Minibinder design against a bacterial polymerase beta nucleotidyltransferase domain

The binder covered a surface formed by one helix of the target, a neighbouring strand and the loops around them. The helix offered exposed aromatic and aliphatic side chains, while the strand presented backbone groups and a mix of polar and nonpolar residues. The target was a bacterial polymerase beta nucleotidyltransferase domain-containing protein, possibly represented here by just one domain.

Target sequence: MAQRPRALHLEAARQRLEEREQTVLNRNAKLQQQANEEANAMVALIARNYNPRRIYQWGSLLRPGAFKPYSDIDIAIEGVTDAERFFGLLGEVQTLSRFPLDIVQLEKIAPEYADDIRRHGKIVYERE

Starting binder, a minibinder of 71 residues: MDRFERRTLRHILQEARQDPEAFRRYVRRAIARGVFSPPLSEAFQRLAEDPDLLERISPDRFVRYLESLER

A model of the two together, with the target as the first chain:
Amino acid sequence: MAQRPRALHLEAARQRLEEREQTVLNRNAKLQQQANEEANAMVALIARNYNPRRIYQWGSLLRPGAFKPYSDIDIAIEGVTDAERFFGLLGEVQTLSRFPLDIVQLEKIAPEYADDIRRHGKIVYERE
Amino acid sequence: MDRFERRTLRHILQEARQDPEAFRRYVRRAIARGVFSPPLSEAFQRLAEDPDLLERISPDRFVRYLESLER
Repeated sequence: MAQRPRALHLEAARQRLEEREQTVLNRNAKLQQQANEEANAMVALIARNYNPRRIYQWGSLLRPGAFKPYSDIDIAIEGVTDAERFFGLLGEVQTLSRFPLDIVQLEKIAPEYADDIRRHGKIVYERE
Repeated sequence: MDRFERRTLRHILQEARQDPEAFRRYVRRAIARGVFSPPLSEAFQRLAEDPDLLERISPDRFVRYLESLER
């Protein structure tokens, strides 16, 4: 059975493309796993040391396959409202992560943004 | 930008204005722990030492100032 040289070339090219795609997916999955571990450590530290009412996560870390090398860790905190405690918290969590951080106090950001986080974010810690 | 998203930098400036002494303590400890890049260390130290600048600077101006220190 004769095989056309052009068909073999196209199949080899398709295979190389698929291999590159799988390599990127594997790399991003490893990064997402590391970011999840760092986010979990931050949540535990905040819960232990600052007694928040709730902690939310949102963004690409919540969606499998969506976390990229340039992604941030997104955390919103409810129930830590004074500046001194916020700065203490910020200083501690900065030592836990190599990714950019998006950390806010829900009570002190634009109401529509806070409402979006409450509606679409994931509660990762709740007091009581 | 260093380790903070623009939204977080805006939030930090707002809290620093409400409690400048707490901000100064945070900056001193963070510099001692080495968690800031050199440009961010310089920018935050400037804000911690200059109450007039801290009160007036917009988040957009702060980001441009930080970028100017990076070259």

All structures and binding outcomes here were computed, and no affinity was measured in an experiment. In the starting model, the binder's N-terminal loop lay along the target strand, its first helix ran between that strand and the target helix, and its second helix rested on the target helix. Each step was made on, and compared with, the best design so far, called the current lead.

1. H11L came out far behind in the prediction. His11, in the binder's first helix, had rested against the target's Phe86, Gln105 and Lys108 and made hydrogen bonds to the side chain and backbone of Gln105. Leucine cannot make those bonds. The binder shifted, leaving Leu11 against the target's Leu90, and binder Arg3 lost its backbone pairing with target Leu101. In this sequence, the histidine may have been needed to hold the binder in register. The starting design remained the current lead.

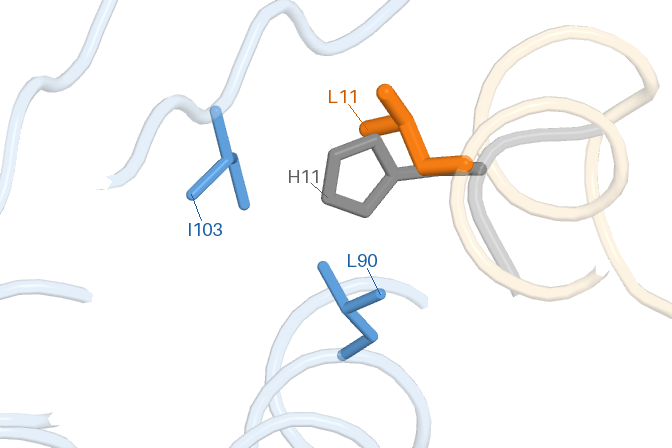
H11L near target Leu90 and Ile103, with the old binder laid onto the new pose, the old side chain in gray, the new one in orange and target residues in blue. Throughout, dashed lines are the polar contacts of just the one model drawn; the text goes by what most predictions agree on, which may be fewer bonds.

2. E5S was predicted to improve binding. Glu5, in the binder's N-terminal loop, had pressed against the target's Asp72 and Asp102, with its negative charge close to that of Asp72. Serine kept the backbone hydrogen bond to target Leu101 and added a hydrogen bond to Asp102, while binder Phe4 gained contact with Leu101. The likely benefit was the exchange of a repelled carboxylate for a small hydroxyl that could donate to an acid. E5S was carried forward.

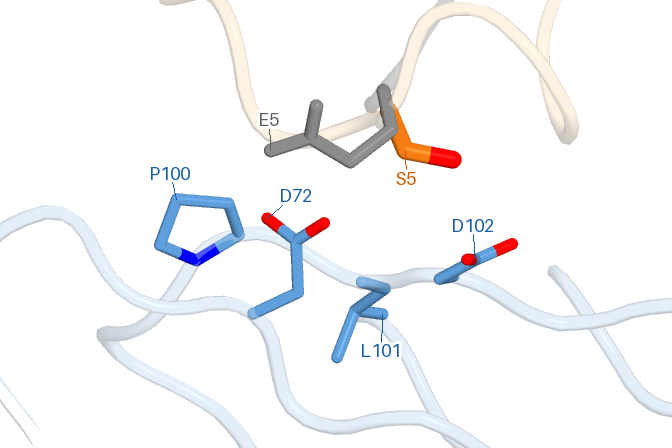
E5S with target Asp72, Pro100, Leu101 and Asp102.

3. With R3E, predicted binding was essentially unchanged. Arg3, in the same binder loop, had made a hydrogen bond to the backbone of target Ser97 and paired its own backbone with Leu101. Glutamate kept only the pairing. That a charge reversal mattered so little suggested that this position contributed mainly through its main chain. The mutation was not kept.

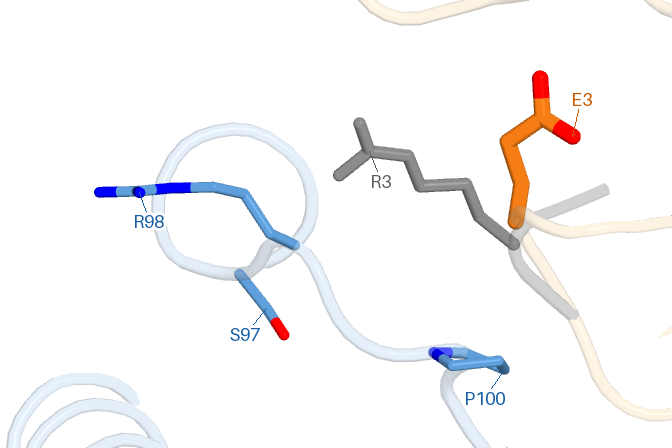
R3E beside target Ser97, Arg98 and Pro100.

4. R3K, I12E and Q14V together gave weaker predicted binding. Binder Lys3 kept the pairing with target Leu101 but lost the bond to Ser97. In the first helix, Glu12 sat against the target's Phe87 and Leu90 as isoleucine had, and Val14 gave up glutamine's hydrogen bond to the backbone of target Lys108. Bonds from binder Thr8 to target Asp102 and from binder His11 to the Gln105 backbone also disappeared. A carboxylate on a hydrophobic patch was a plausible cost, but the step did not separate the mutations, and all were dropped.

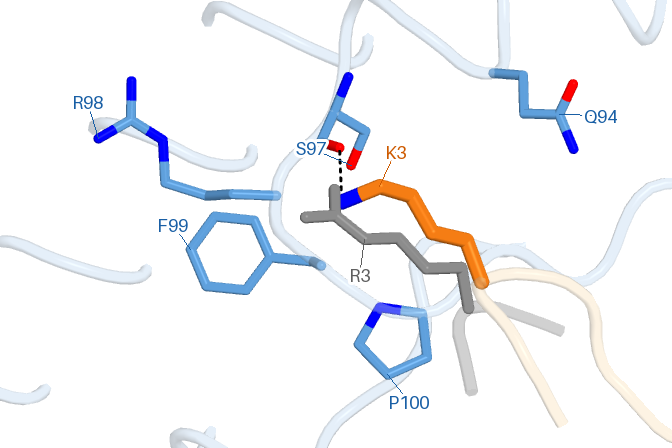
R3K with target Gln94, Ser97, Arg98, Phe99 and Pro100.

5. S5V was predicted to impair binding and was discarded. Binder Val5 preserved the backbone bond to target Leu101 and touched Asp72 and Asp102, but had no hydroxyl to offer Asp102. Binder Arg3 also lost its bond to target Ser97, and binder Ile12 its contact with Phe87. Since valine is uncharged, the result suggested that serine's small size or hydrogen bond mattered in its own right, beyond removing the original charge.

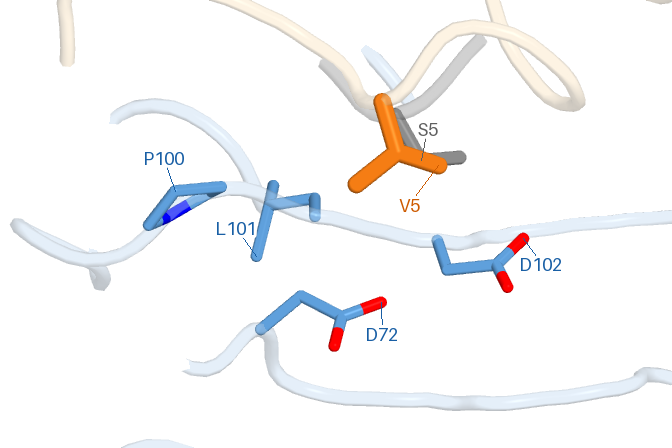
S5V among target Asp72, Pro100, Leu101 and Asp102.

6. Y26F came out behind in the prediction. Tyr26, in the binder's second helix, had lain across the target's Phe87, Leu90 and Gly91 and made a hydrogen bond to Gln94. Phenylalanine retained only Phe87. Binder Ala22, Val35 and Phe36 picked up contacts on the target helix, but Thr8, Ile12 and Gln14 in the first helix each lost an interaction. The hydroxyl probably helped fix the ring in place, so its removal was felt across the interface. The current lead kept Tyr26.

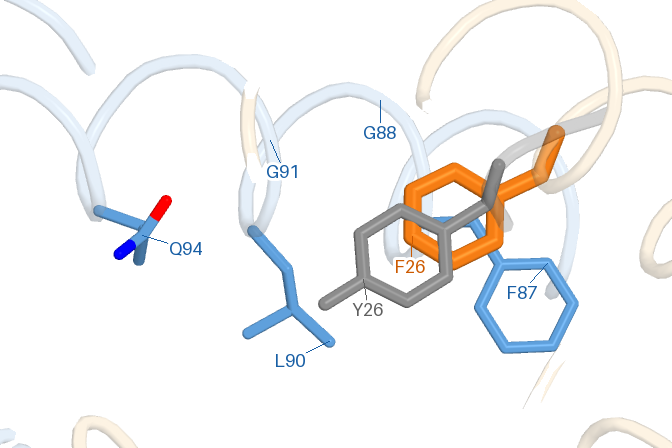
Y26F against target Phe87, Gly88, Leu90, Gly91 and Gln94.

7. For F4H, E15K and Y26F combined, predicted binding was far weaker. The binder could not be placed reliably, so there were no new contacts to interpret. Before the change, binder Phe4 had touched the target's Leu90, Gln94 and Leu101, and Glu15 in the first helix had formed a salt bridge with target Lys108. A more polar ring at position 4 and a positive charge near Lys108 could each have added to the cost already seen for Y26F. None of the mutations was retained.

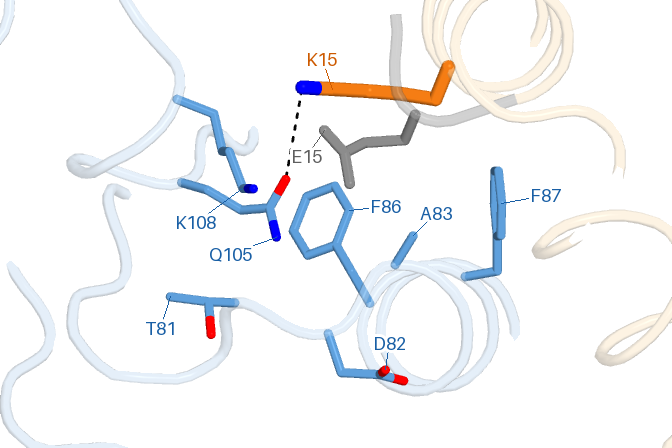
E15K with target Ala83, Phe86, Phe87, Gln105 and Lys108.

8. H11L, now made in the presence of E5S, came out ahead in the prediction. Binder Leu11 again gave up the hydrogen bonds to target Gln105, but this time settled among Phe86, Val104, Lys108 and Ile109, a largely nonpolar setting that suits leucine. Binder Ala22 gained contact with target Phe87, while Phe4, Thr8 and Ile12 each lost an interaction. The only sequence difference from step 1 was Ser5, which may have secured the loop well enough for leucine to fill this site without the binder sliding. H11L joined the current lead.

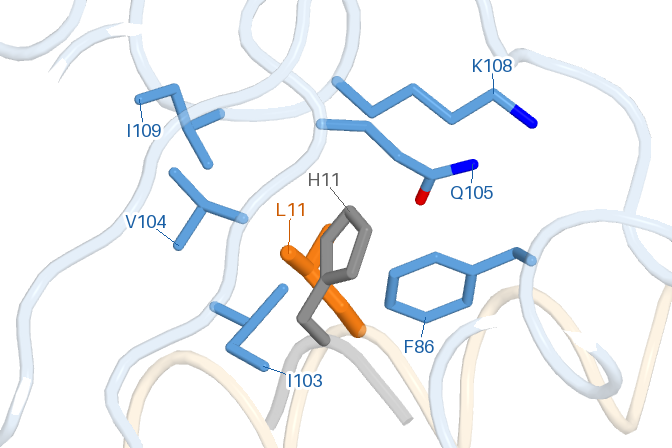
H11L among target Phe86, Ile103, Val104, Gln105, Lys108 and Ile109.

9. R7M left predicted binding about level. Arg7, in the binder's first helix, had formed a salt bridge with target Asp102 and a hydrogen bond to Tyr113. Methionine replaced these with nonpolar contacts on the target's Val104, Ile109 and Tyr113. The position apparently bordered both an acid and a hydrophobic surface, and a long side chain could use either to similar effect. Arg7 stayed.

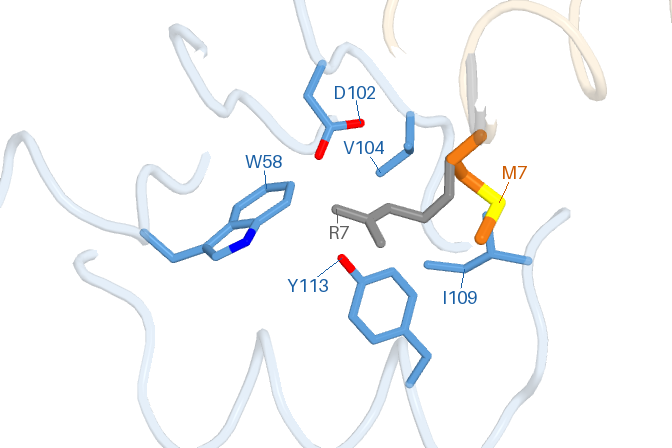
R7M with target Trp58, Asp102, Val104, Ile109 and Tyr113.

10. The combination of S5E, Y26R and R33H was predicted to impair binding severely and was rejected. It removed binder Ser5's bond to target Asp102, the Tyr26 ring from the target helix, and the arginine at position 33, in the second helix, that had bonded to the backbone of target Gly91. The binder moved to the target's N-terminal region, where its Glu5 formed a salt bridge with target Arg6, its Arg26 touched target Leu17, and its His33 met target Val24, Leu25 and Asn28. The move probably reflected weakening of the original site, though no single mutation could be blamed.

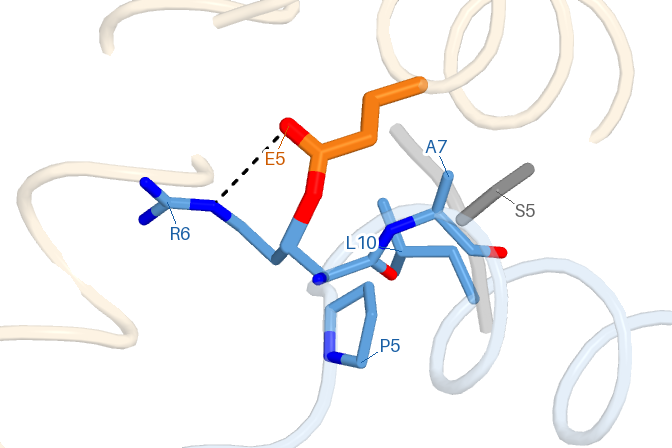
S5E near target Pro5, Arg6, Ala7 and Leu10, with the old binder laid onto the new pose.

11. Y26K fell far behind in the prediction. Binder Lys26 lay against the target's Glu84 and Phe87, abandoning tyrosine's contacts with Leu90, Gly91 and Gln94. Binder Glu15 also came away from target Phe86, Phe87 and Lys108, although Phe4, Thr8 and Ile12 gained contacts on the target helix. A flexible, charged chain was presumably a poor substitute for a flat ring over the surface exposed at Gly91. Taken with step 6, this suggested that both the ring and the hydroxyl mattered, and Tyr26 was retained.

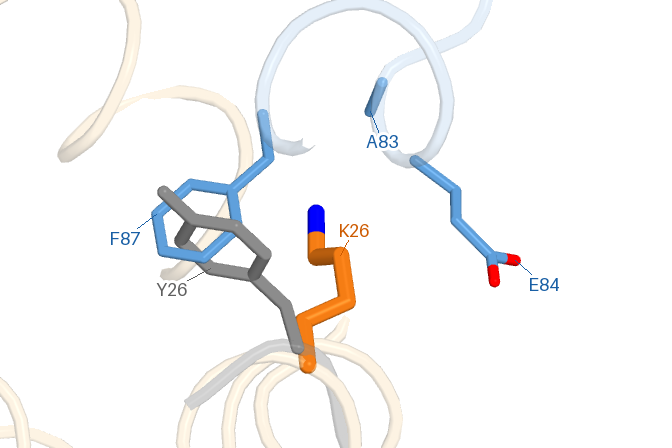
Y26K near target Ala83, Glu84 and Phe87, with the old binder laid onto the new pose.

12. L11I made no appreciable difference to predicted binding. Binder Ile11 kept leucine's contacts with the target's Phe86, Val104 and Ile109, but neither it nor binder Glu15 packed against Lys108 any longer. The site seemed to accept either shape of aliphatic side chain. The current lead kept leucine.

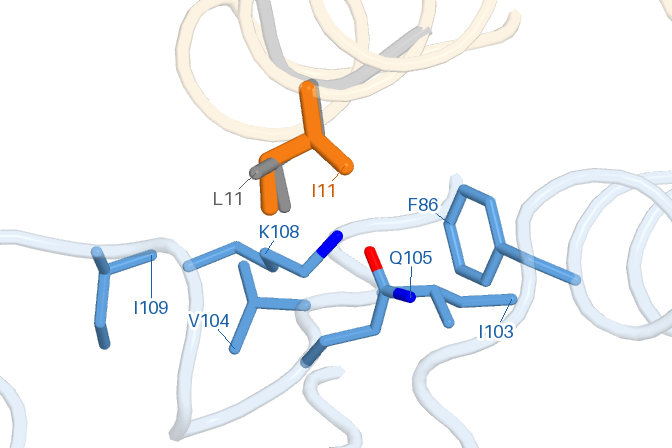
L11I with target Phe86, Ile103, Val104, Gln105, Lys108 and Ile109.

13. V35S came out even in the prediction. Val35, in the loop after the binder's second helix, had touched the target's Gln94 and Thr95, and serine reached only Gln94. This contact at the polar rim of the interface probably contributed little. The mutation was not carried forward.

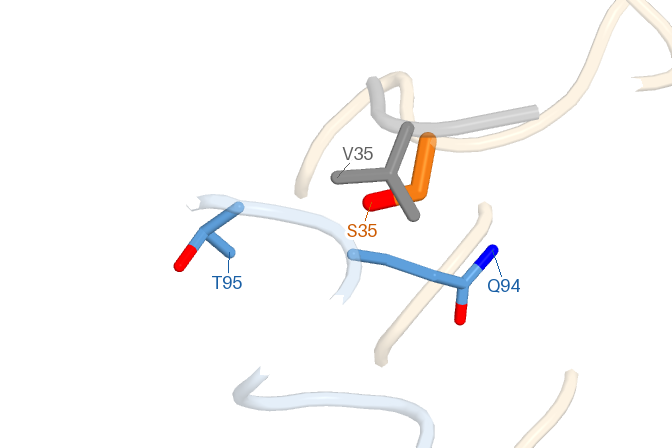
V35S beside target Gln94 and Thr95.

14. Predicted binding was stronger with D2R, R3Y and E15A together. In the binder's loop, Arg2 rested on target Pro100, which aspartate had only grazed. Tyr3 kept the backbone pairing with target Leu101 while losing arginine's contacts with Ser97 and Arg98. In the first helix, Ala15 stayed against target Ala83 and Phe87 but gave up Phe86 and the salt bridge to Lys108. Better packing on Pro100 or removal of a carboxylate from a hydrophobic surface could have explained the gain, but neither was tested alone. All three mutations entered the current lead.

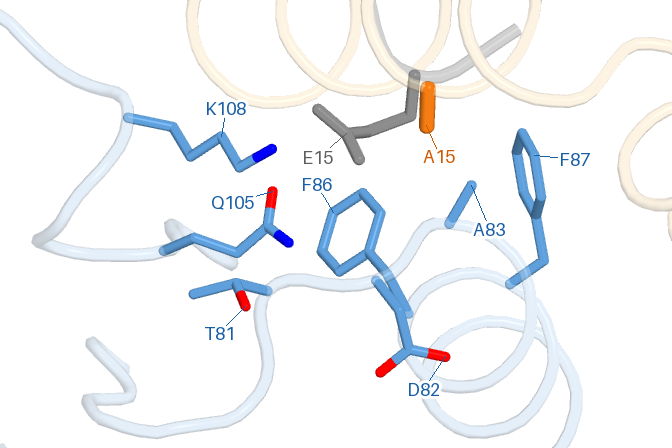
E15A with target Ala83, Phe86, Phe87, Gln105 and Lys108.

15. R2F, R7K and Q18H were jointly predicted to impair binding. Binder Phe2 made only marginal contact with target Pro100. Lys7 touched target Tyr113 but lost arginine's salt bridge to Asp102 and its contact with Val104, and His18, in the first helix, lost glutamine's contact with target Ala83. Unlike methionine in step 9, lysine gained little nonpolar contact in exchange for the salt bridge, though its share of the loss was unknown. The current lead was unchanged.

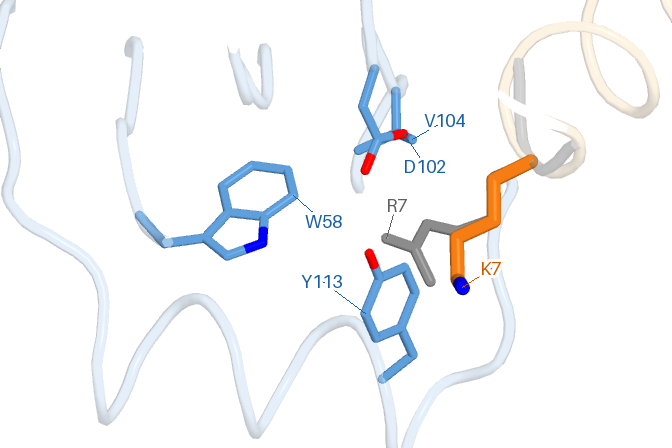
R7K with target Trp58, Asp102, Val104 and Tyr113.

16. M1R, S5I and R7D came out far behind in the prediction. Binder Met1 had only brushed target Arg98, and neither Arg1 nor Ile5 made a steady contact. Binder Asp7, unable to form the salt bridge with target Asp102, ended up against Pro100 and near the like charge of Asp72. The binder shifted, losing the backbone pairing with target Leu101 and Thr8's hydrogen bond to the Ile103 backbone. Removing the serine while placing an acid by the acidic patch probably loosened the hold on the strand. The mutations were dropped.

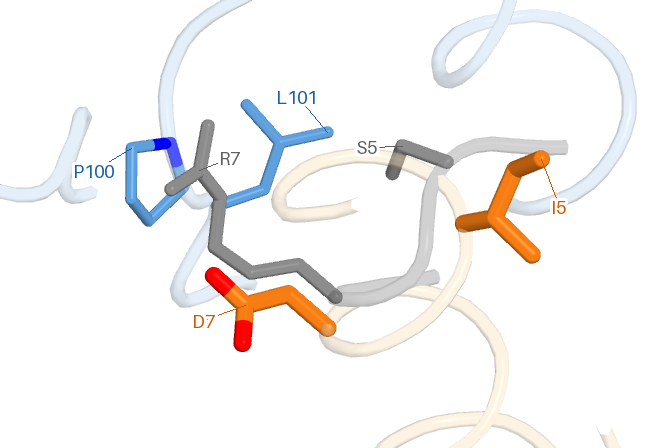
R7D and S5I near target Pro100 and Leu101, with the old binder laid onto the new pose.

The best design overall was the one from step 14, carrying D2R, R3Y, E5S, H11L and E15A. Its predicted binding was far stronger than that of the starting design, and its interface was modelled with confidence.

Final binder: MRYFSRRTLRLILQAARQDPEAFRRYVRRAIARGVFSPPLSEAFQRLAEDPDLLERISPDRFVRYLESLER

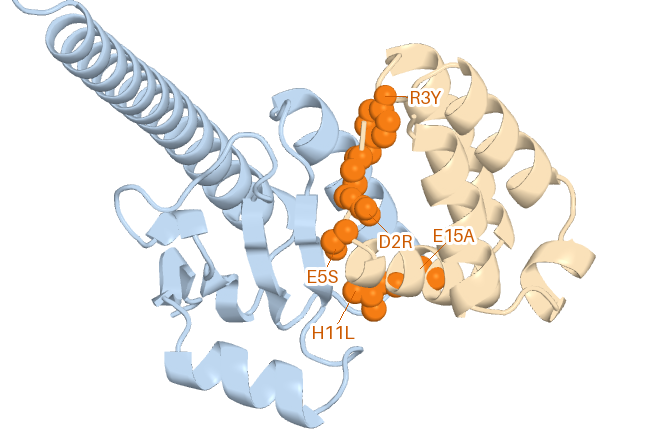
The whole final complex, with the target in pale blue, the binder in pale orange and the side chains that differ from the start as orange spheres.

The predictions favored a binder that held the target's strand and helix together. On the strand, binder positions 3 and 5 paired their backbones with target Leu101, and binder Thr8 bonded to the Ile103 backbone. Position 5 did best as a small hydrogen-bond donor, serine, facing target Asp102, while position 3 tolerated different side chains. Position 7 accepted arginine for Asp102 or methionine for the adjacent hydrophobic surface. With Ser5 present, position 11 favored leucine or isoleucine against target Phe86, Val104 and Ile109. On the target helix, the predictions favored tyrosine at position 26, covering Phe87, Leu90 and Gly91 and bonding to Gln94. Binder Ile12, Ala15, Ala22 and Phe23 supplied nonpolar contacts around it, and Arg25 paired with target Glu84, although their individual contributions were not isolated.

The predictions argued against acidic side chains near target Asp72 and Asp102, branched nonpolar residues at binder position 5, and replacement of Tyr26. Acid at position 12 and lysine at position 15 were also suspect, though each was seen only alongside other mutations.